Client: The target is the copper chaperone PCu(A)C from Gemmatimonas, possibly just one domain of it: MSACATAEPPPSGRIVTSAWARPADSGATGGAYLTILNADSVAVELVSASSPVAVATEVHETMEHDGMSHMMPRTTVPIAPRDSMVMKPGGLHLMLMQLTRALVVNDTIPMTLRFSRGDSVMVRIPVVSP

The starting binder is a nanobody, numbered sequentially along its chain: QVQLVESGGGVVQAGGSLRLSCAASGSSFSILMMAWYRQAPGNVRRLVAAIIPSTGITNYEDSVRGRFTISRDNAENTVSLQMNSLKPEDTAIYYCNVDAFPGFNSPPYRSWGQGTQVTVSS

Predicted starting complex, target first:
Amino acid sequence: MSACATAEPPPSGRIVTSAWARPADSGATGGAYLTILNADSVAVELVSASSPVAVATEVHETMEHDGMSHMMPRTTVPIAPRDSMVMKPGGLHLMLMQLTRALVVNDTIPMTLRFSRGDSVMVRIPVVSP
Amino acid sequence: QVQLVESGGGVVQAGGSLRLSCAASGSSFSILMMAWYRQAPGNVRRLVAAIIPSTGITNYEDSVRGRFTISRDNAENTVSLQMNSLKPEDTAIYYCNVDAFPGFNSPPYRSWGQGTQVTVSS
Repeated sequence: MSACATAEPPPSGRIVTSAWARPADSGATGGAYLTILNADSVAVELVSASSPVAVATEVHETMEHDGMSHMMPRTTVPIAPRDSMVMKPGGLHLMLMQLTRALVVNDTIPMTLRFSRGDSVMVRIPVVSP
Repeated sequence: QVQLVESGGGVVQAGGSLRLSCAASGSSFSILMMAWYRQAPGNVRRLVAAIIPSTGITNYEDSVRGRFTISRDNAENTVSLQMNSLKPEDTAIYYCNVDAFPGFNSPPYRSWGQGTQVTVSS
């Protein structure tokens, strides 16, 4: 008998981990990264992100085209049931367009992530030295 | 890598118009944001207008809203600022600014033009 199994239901919804952001000047484009676990048995999509520290927040993907790397916006990003979406340099980025203030090491950035099933997750993303 | 050249500045009477243009050149980059900043004597450089190419979203300083229009041409490497109903308070050096992405694992970086003087006489 497992007493720990009877104390808590299994995780559900969207769970954010491994969040970090780069320092950046006011008015510039910032970058943030995180992992999103879809702990549910149904697929979802990340459909938008926002933060008060930027005029707009977009998900971009580093892509190769004609032997050159490009950063292309993604309108939505699917997350399979019970699977994770990993954002990291060289892959998916949260781009903070036109920062309203500088991002300095040891600050945190409030970020809201919105999903296709209508739920959202608020996280605070630490700004760290690379 | 990104090089920016501004043009279109000059001297104009109050109430007049000017159109600034900025051409971005160089190799191996994607442009994430284009903007105009200005710096009056004795002041810090301040945002005037910005445009996000991926969405077309624009943002303006309150004092220029309705008078200035930022736009990007079909080539995506030129940004313009149409300045109407100019006031003496608009006198400043205007700087083109972009955030460029060089590819690979490198972060975006900011690039600035040399500046173009706009002088509005009363």

Where is the site?

Consultant: It spans target strands bearing E58, M68 to M71, P73, M95 and M97, and loops bearing R22, S26 to T29 and Q98. The structures are models, and every binding outcome is a prediction drawn from them. Each trial edits the parent sequence, meaning the best binder so far.

Client: The first trial pairs S28T with F101P. Binder S28, in CDR1, grazes target M68, while F101, in CDR3, rests on target H70 and M71. Does this damage predicted binding?

Consultant: It does; binding suffers, and the model cannot place the binder reliably. Proline removes an aromatic ring and constrains the backbone, a plausible cause, though S28T may contribute.

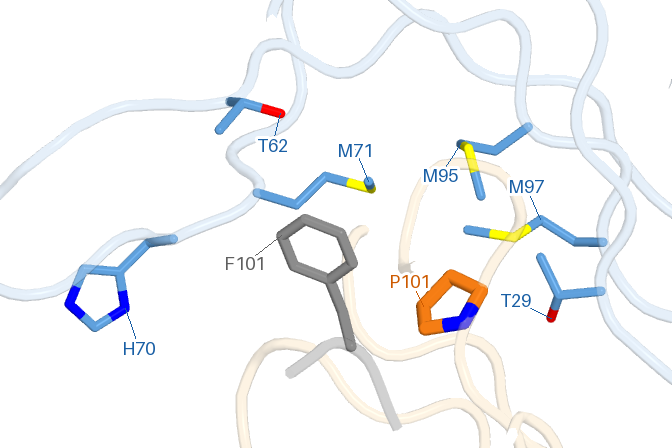
F101P overlaid on the parent's pose near target H70 and M71, with the old side chain gray, the new one orange and target residues blue. Throughout, dashed lines are the polar contacts of just the one model drawn; the discussion ignores those that don't recur across predictions.

Client: Next come L32F and P107T. L32, in CDR1, lies against target M71, and P107, in CDR3, against target R22. True or false: these cost predicted binding.

Consultant: True, and heavily, with no dependable pose. The bulkier phenylalanine may crowd the interface, or losing proline may loosen CDR3.

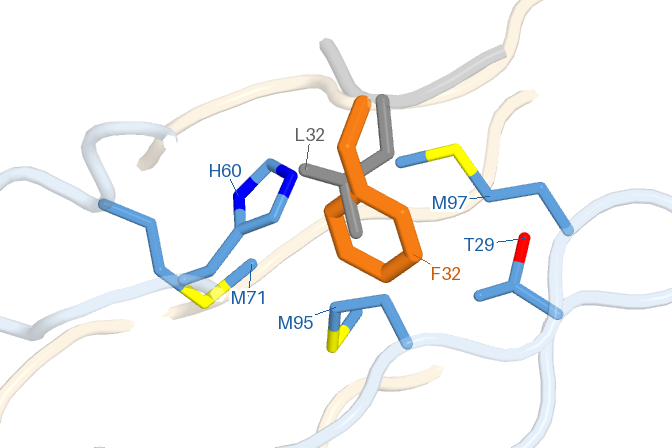
L32F near target T29, M71 and M95.

Client: Now D99T and F104S, both in CDR3. D99 sits against target A28 and T29, hydrogen-bonding to T29's side chain and backbone. F104 skims target T62, S69 and G90. Which way does predicted affinity move?

Consultant: Sharply downward, leaving the pose uncertain. Threonine probably cannot reproduce the carboxylate's hydrogen bonds, although F104S is not tested separately.

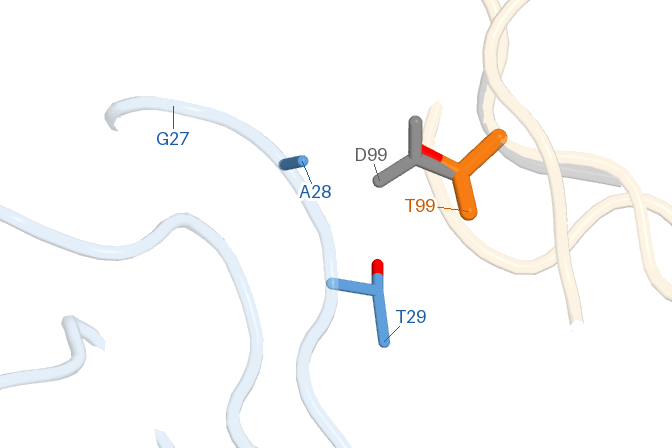
D99T overlaid on the parent's pose beside target G27, A28 and T29.

Client: Take I52M with D99A. I52, in CDR2, leans on target M97, and D99 holds target T29. Is predicted binding stronger or weaker?

Consultant: Much weaker, with no convincing placement. Alanine's side chain cannot hydrogen-bond, again suggesting that D99 matters, but flexible methionine could also fit poorly.

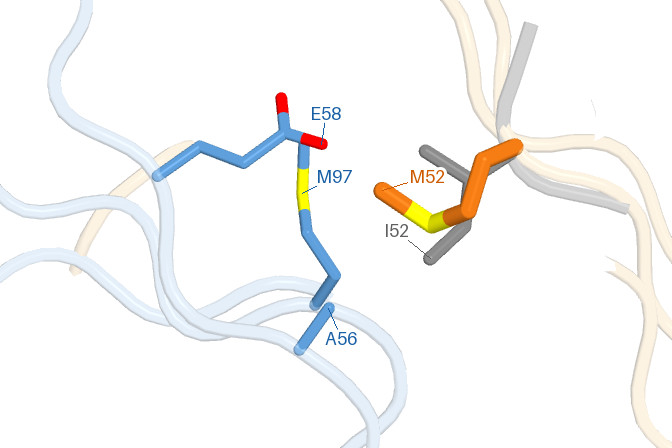
I52M overlaid on the parent's pose near target A56, E58 and M97.

Client: Consider M33N and G103Q. M33, in CDR1, rests against target Q98, and G103, in CDR3, brushes target S69. Is this a predicted upgrade or downgrade?

Consultant: An upgrade, so both edits enter the parent sequence. N33 keeps the Q98 contact and adds a hydrogen bond, as amides readily do with each other. Binder Q103 reaches target M68, and binder I52 now also meets Q98. Either edit could supply the gain.

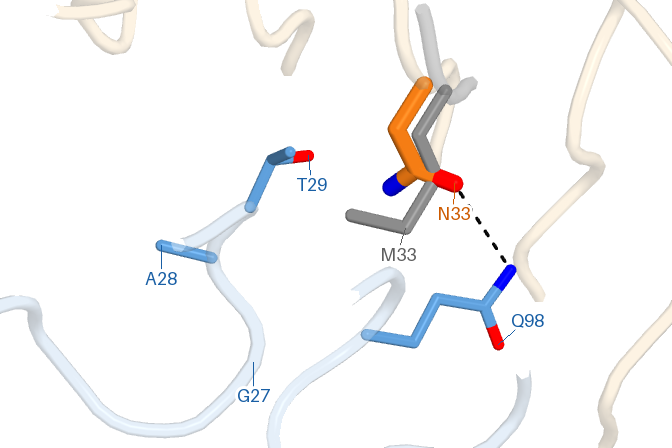
M33N beside target T29 and Q98.

Client: Then L32V and S54M. L32 now lies against target T29. S54, in CDR2, hydrogen-bonds to target E58 and touches P73. Is the variant predicted to bind worse than the parent sequence?

Consultant: Yes, far worse, and its pose is unresolved. Methionine lacks the hydroxyl that suits E58's carboxylate, and valine may fit less well than leucine.

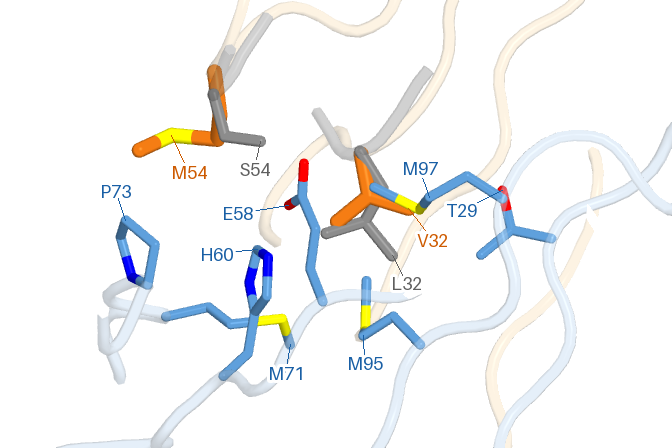
L32V and S54M near target T29, E58, M71 and P73.

Client: I51M comes alone. This CDR2 isoleucine has only a glancing contact with target Q98. Does the edit harm predicted binding?

Consultant: It does; binding declines. M51 grazes Q98 just as lightly, so the contacts do not explain the loss.

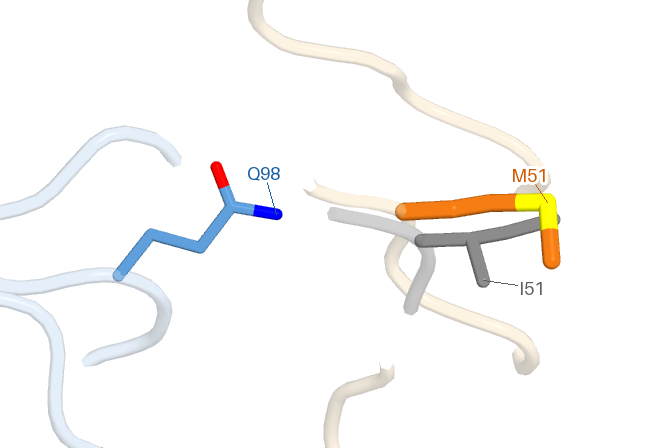
I51M near target Q98.

Client: Try N33D with S106T. N33 hydrogen-bonds to target Q98, while S106, in CDR3, has no lasting target contact. True or false: predicted binding drops.

Consultant: True, steeply, and no reliable pose emerges. Aspartate keeps asparagine's shape but trades its hydrogen-bond donor for a negative charge, which may not suit this spot. S106T could also disturb the loop.

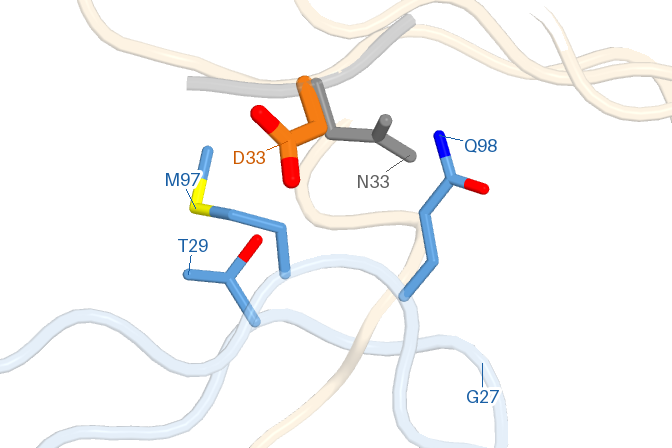
N33D overlaid on the parent's pose near target T29, M97 and Q98.

Client: What about N59S and D99P? N59, by CDR2's end, skims target V55 and Q98, and D99 still bonds to target T29. Where does predicted affinity go?

Consultant: Far downward, with the binder's position in doubt. Every replacement of D99 has fared badly, so losing its hydrogen bonds is the likely cause, though each came with another edit.

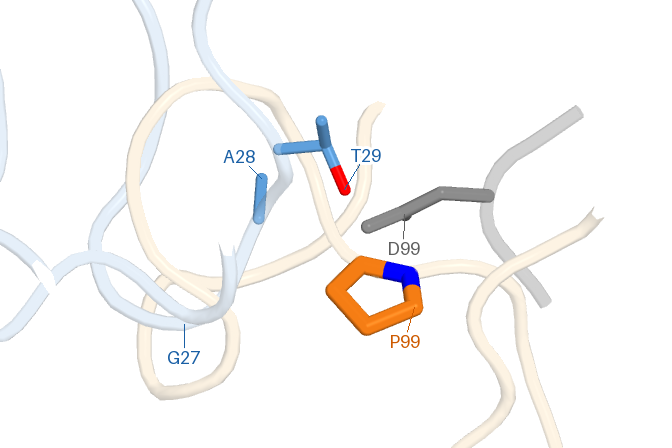
D99P overlaid on the parent's pose beside target G27, A28 and T29.

Client: F101K is a single edit, replacing the ring that rests on target M71. Stronger or weaker in the prediction?

Consultant: Much weaker, without a trustworthy pose. Here the loss belongs to position 101 alone. Methionine pairs well with aromatic rings, and charged, flexible lysine is probably a poor substitute.

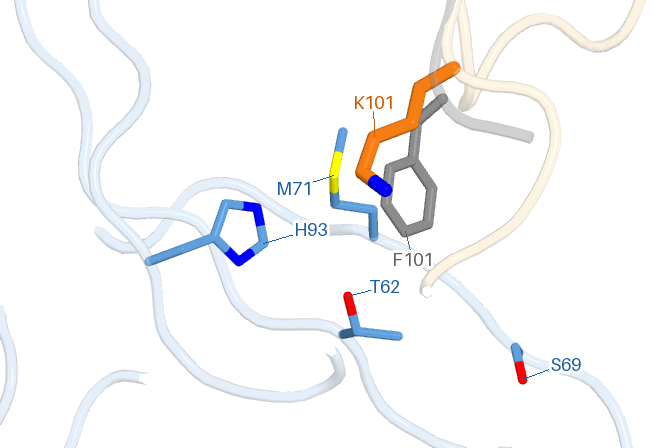
F101K near target T62, S69, M71 and H93.

Client: Now I52K with F101G. I52 touches target M97 and Q98, and F101 touches target M71. Predicted upgrade or downgrade?

Consultant: A large downgrade, with no settled placement. Both edits remove hydrophobic partners from target methionines. Given F101K, losing the ring may be enough.

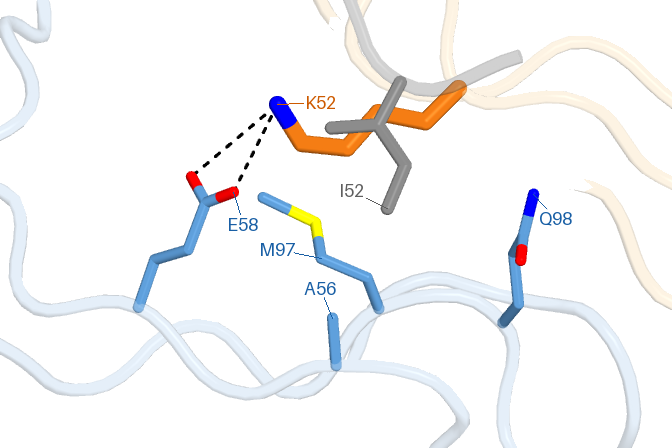
I52K near target A56, E58, M97 and Q98.

Client: T55S changes a CDR2 threonine that only just reaches target E58. Is predicted binding worse than the parent sequence's?

Consultant: No, it's better, and the edit is kept. S55 hydrogen-bonds to E58, as binder S54 does. Dropping the methyl group probably lets the hydroxyl turn toward the carboxylate.

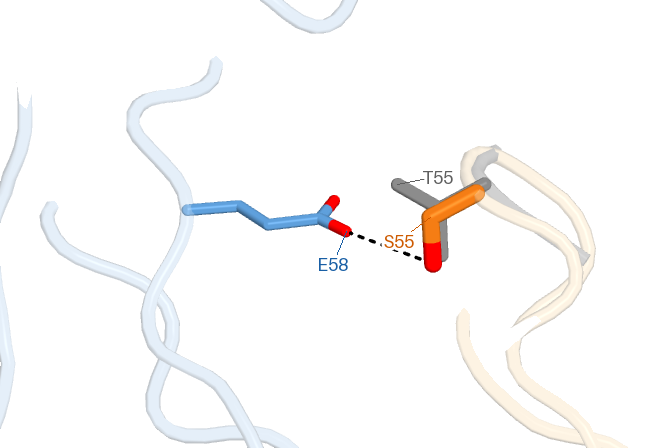
T55S beside target E58.

Client: Next are S30A and A50V. S30, in CDR1, touches target M71 and hydrogen-bonds to its backbone. A50, in CDR2, brushes target Q98. Do they damage predicted binding?

Consultant: They do, severely, and the pose becomes uncertain. Alanine lacks the hydroxyl that likely makes the M71 bond, while valine may crowd Q98.

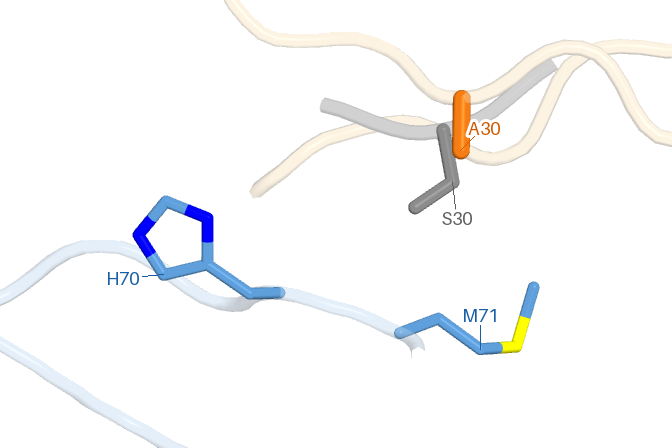
S30A beside target H70 and M71.

Client: Take N59L and R110V. N59 lightly touches target V55 and Q98, and R110, in CDR3, lies along target A28. True or false: the pair gives up predicted binding.

Consultant: True, a great deal, with no credible pose. Valine may be too short to reach A28, but leucine replacing polar N59 could also be responsible.

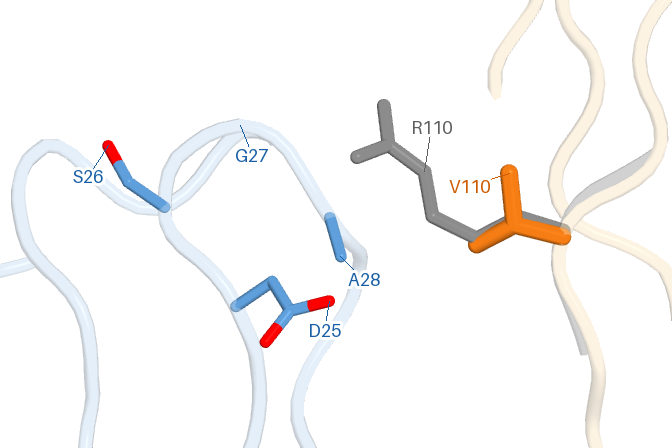
R110V overlaid on the parent's pose near target S26, G27 and A28.

Client: N33I alone replaces the amide bonded to target Q98. Which direction does predicted affinity take?

Consultant: Downward. I33 touches target A28, M97 and Q98, but the hydrogen bond disappears, as does binder I52's contact with Q98. Broader nonpolar contact apparently cannot make up for the amide.

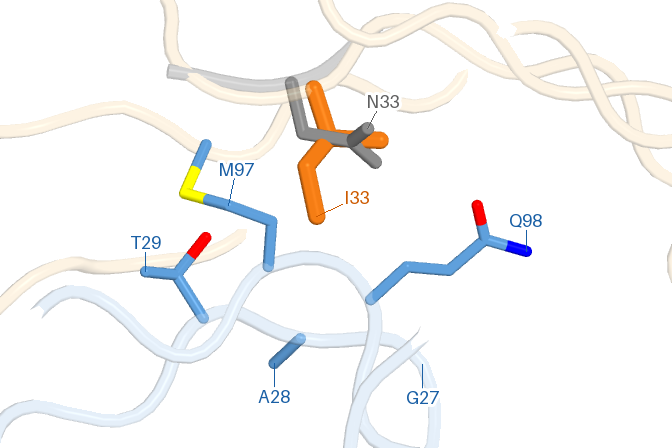
N33I among target A28, M97 and Q98.

Client: I57R changes a CDR2 residue that grazes target V55, A56 and Q98. Is modelled binding stronger or weaker?

Consultant: Neither; about equal, so the parent sequence stays. R57 settles against V55 and A56 and hydrogen-bonds to V55's backbone. However, binder S55 loses its bond to target E58, and binder F101 loses a contact it has with target H93 in the parent sequence. Gains and losses seem to cancel.

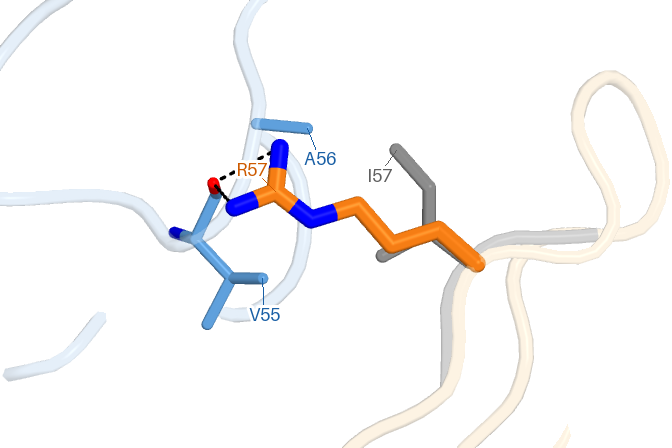
I57R beside target V55 and A56.

Client: Consider S30T with F104N. S30 bonds to target M71's backbone, and F104 skims target S69. Predicted upgrade or downgrade?

Consultant: An upgrade, and both are carried forward. T30 retains a hydroxyl and the M71 bond, while N104 makes no persistent target contact. Binder Q103 gains a backbone-to-backbone hydrogen bond with target S69, though binder F101 leaves target H93. CDR3 may sit more comfortably, but neither edit is isolated.

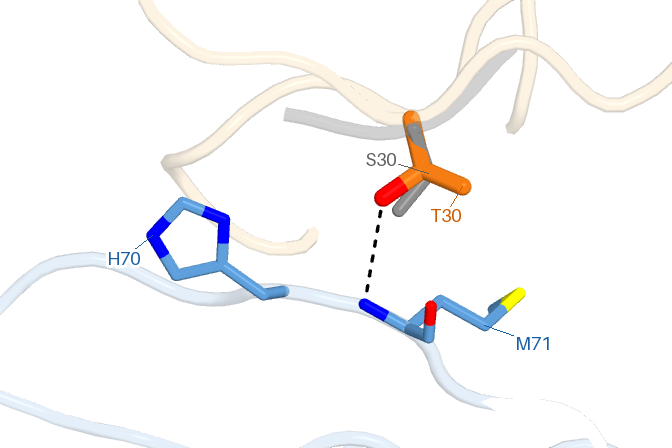
S30T beside target H70 and M71.

Client: Which design is best overall?

Consultant: That one, carrying S30T, M33N, T55S, G103Q and F104N. It has a confidently modelled interface and is predicted to bind far better than the start: QVQLVESGGGVVQAGGSLRLSCAASGSSFTILNMAWYRQAPGNVRRLVAAIIPSSGITNYEDSVRGRFTISRDNAENTVSLQMNSLKPEDTAIYYCNVDAFPQNNSPPYRSWGQGTQVTVSS

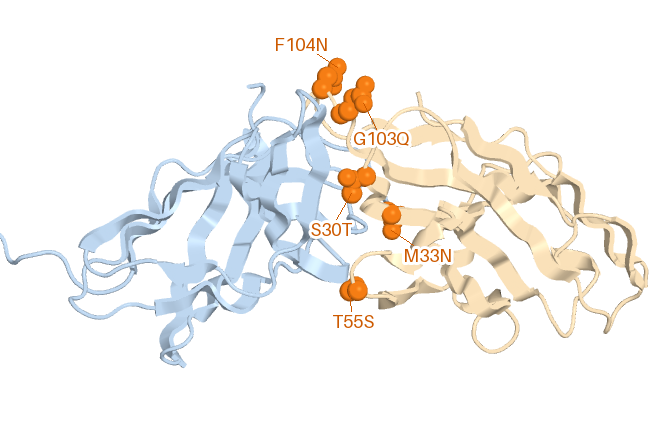
The final complex, with the target pale blue, the binder pale orange and side chains that differ from the start as orange spheres.

Client: What does this target want from a binder?

Consultant: The predictions favor hydrophobic side chains against its methionines: binder F101 and L32 on target M71, and I52 on target M97. Around these, they favor well-matched polar partners: D99 for target T29, the neutral amide N33 for target Q98, small hydroxyls at 54 and 55 for target E58, and a hydroxyl at 30 for M71's backbone. At the edges, binder Q103 meets target M68 and S69, P107 meets target R22, and R110 meets target A28.

Single edits give the firmest guidance: prefer serine to threonine at 55, and avoid lysine at 101, isoleucine at 33 and methionine at 51. Paired edits also caution against replacing D99, putting a charge at 33 or 52, resizing L32, or removing the hydroxyls at 30 and 54. An added contact is not favored in itself if it displaces an existing hydrogen bond.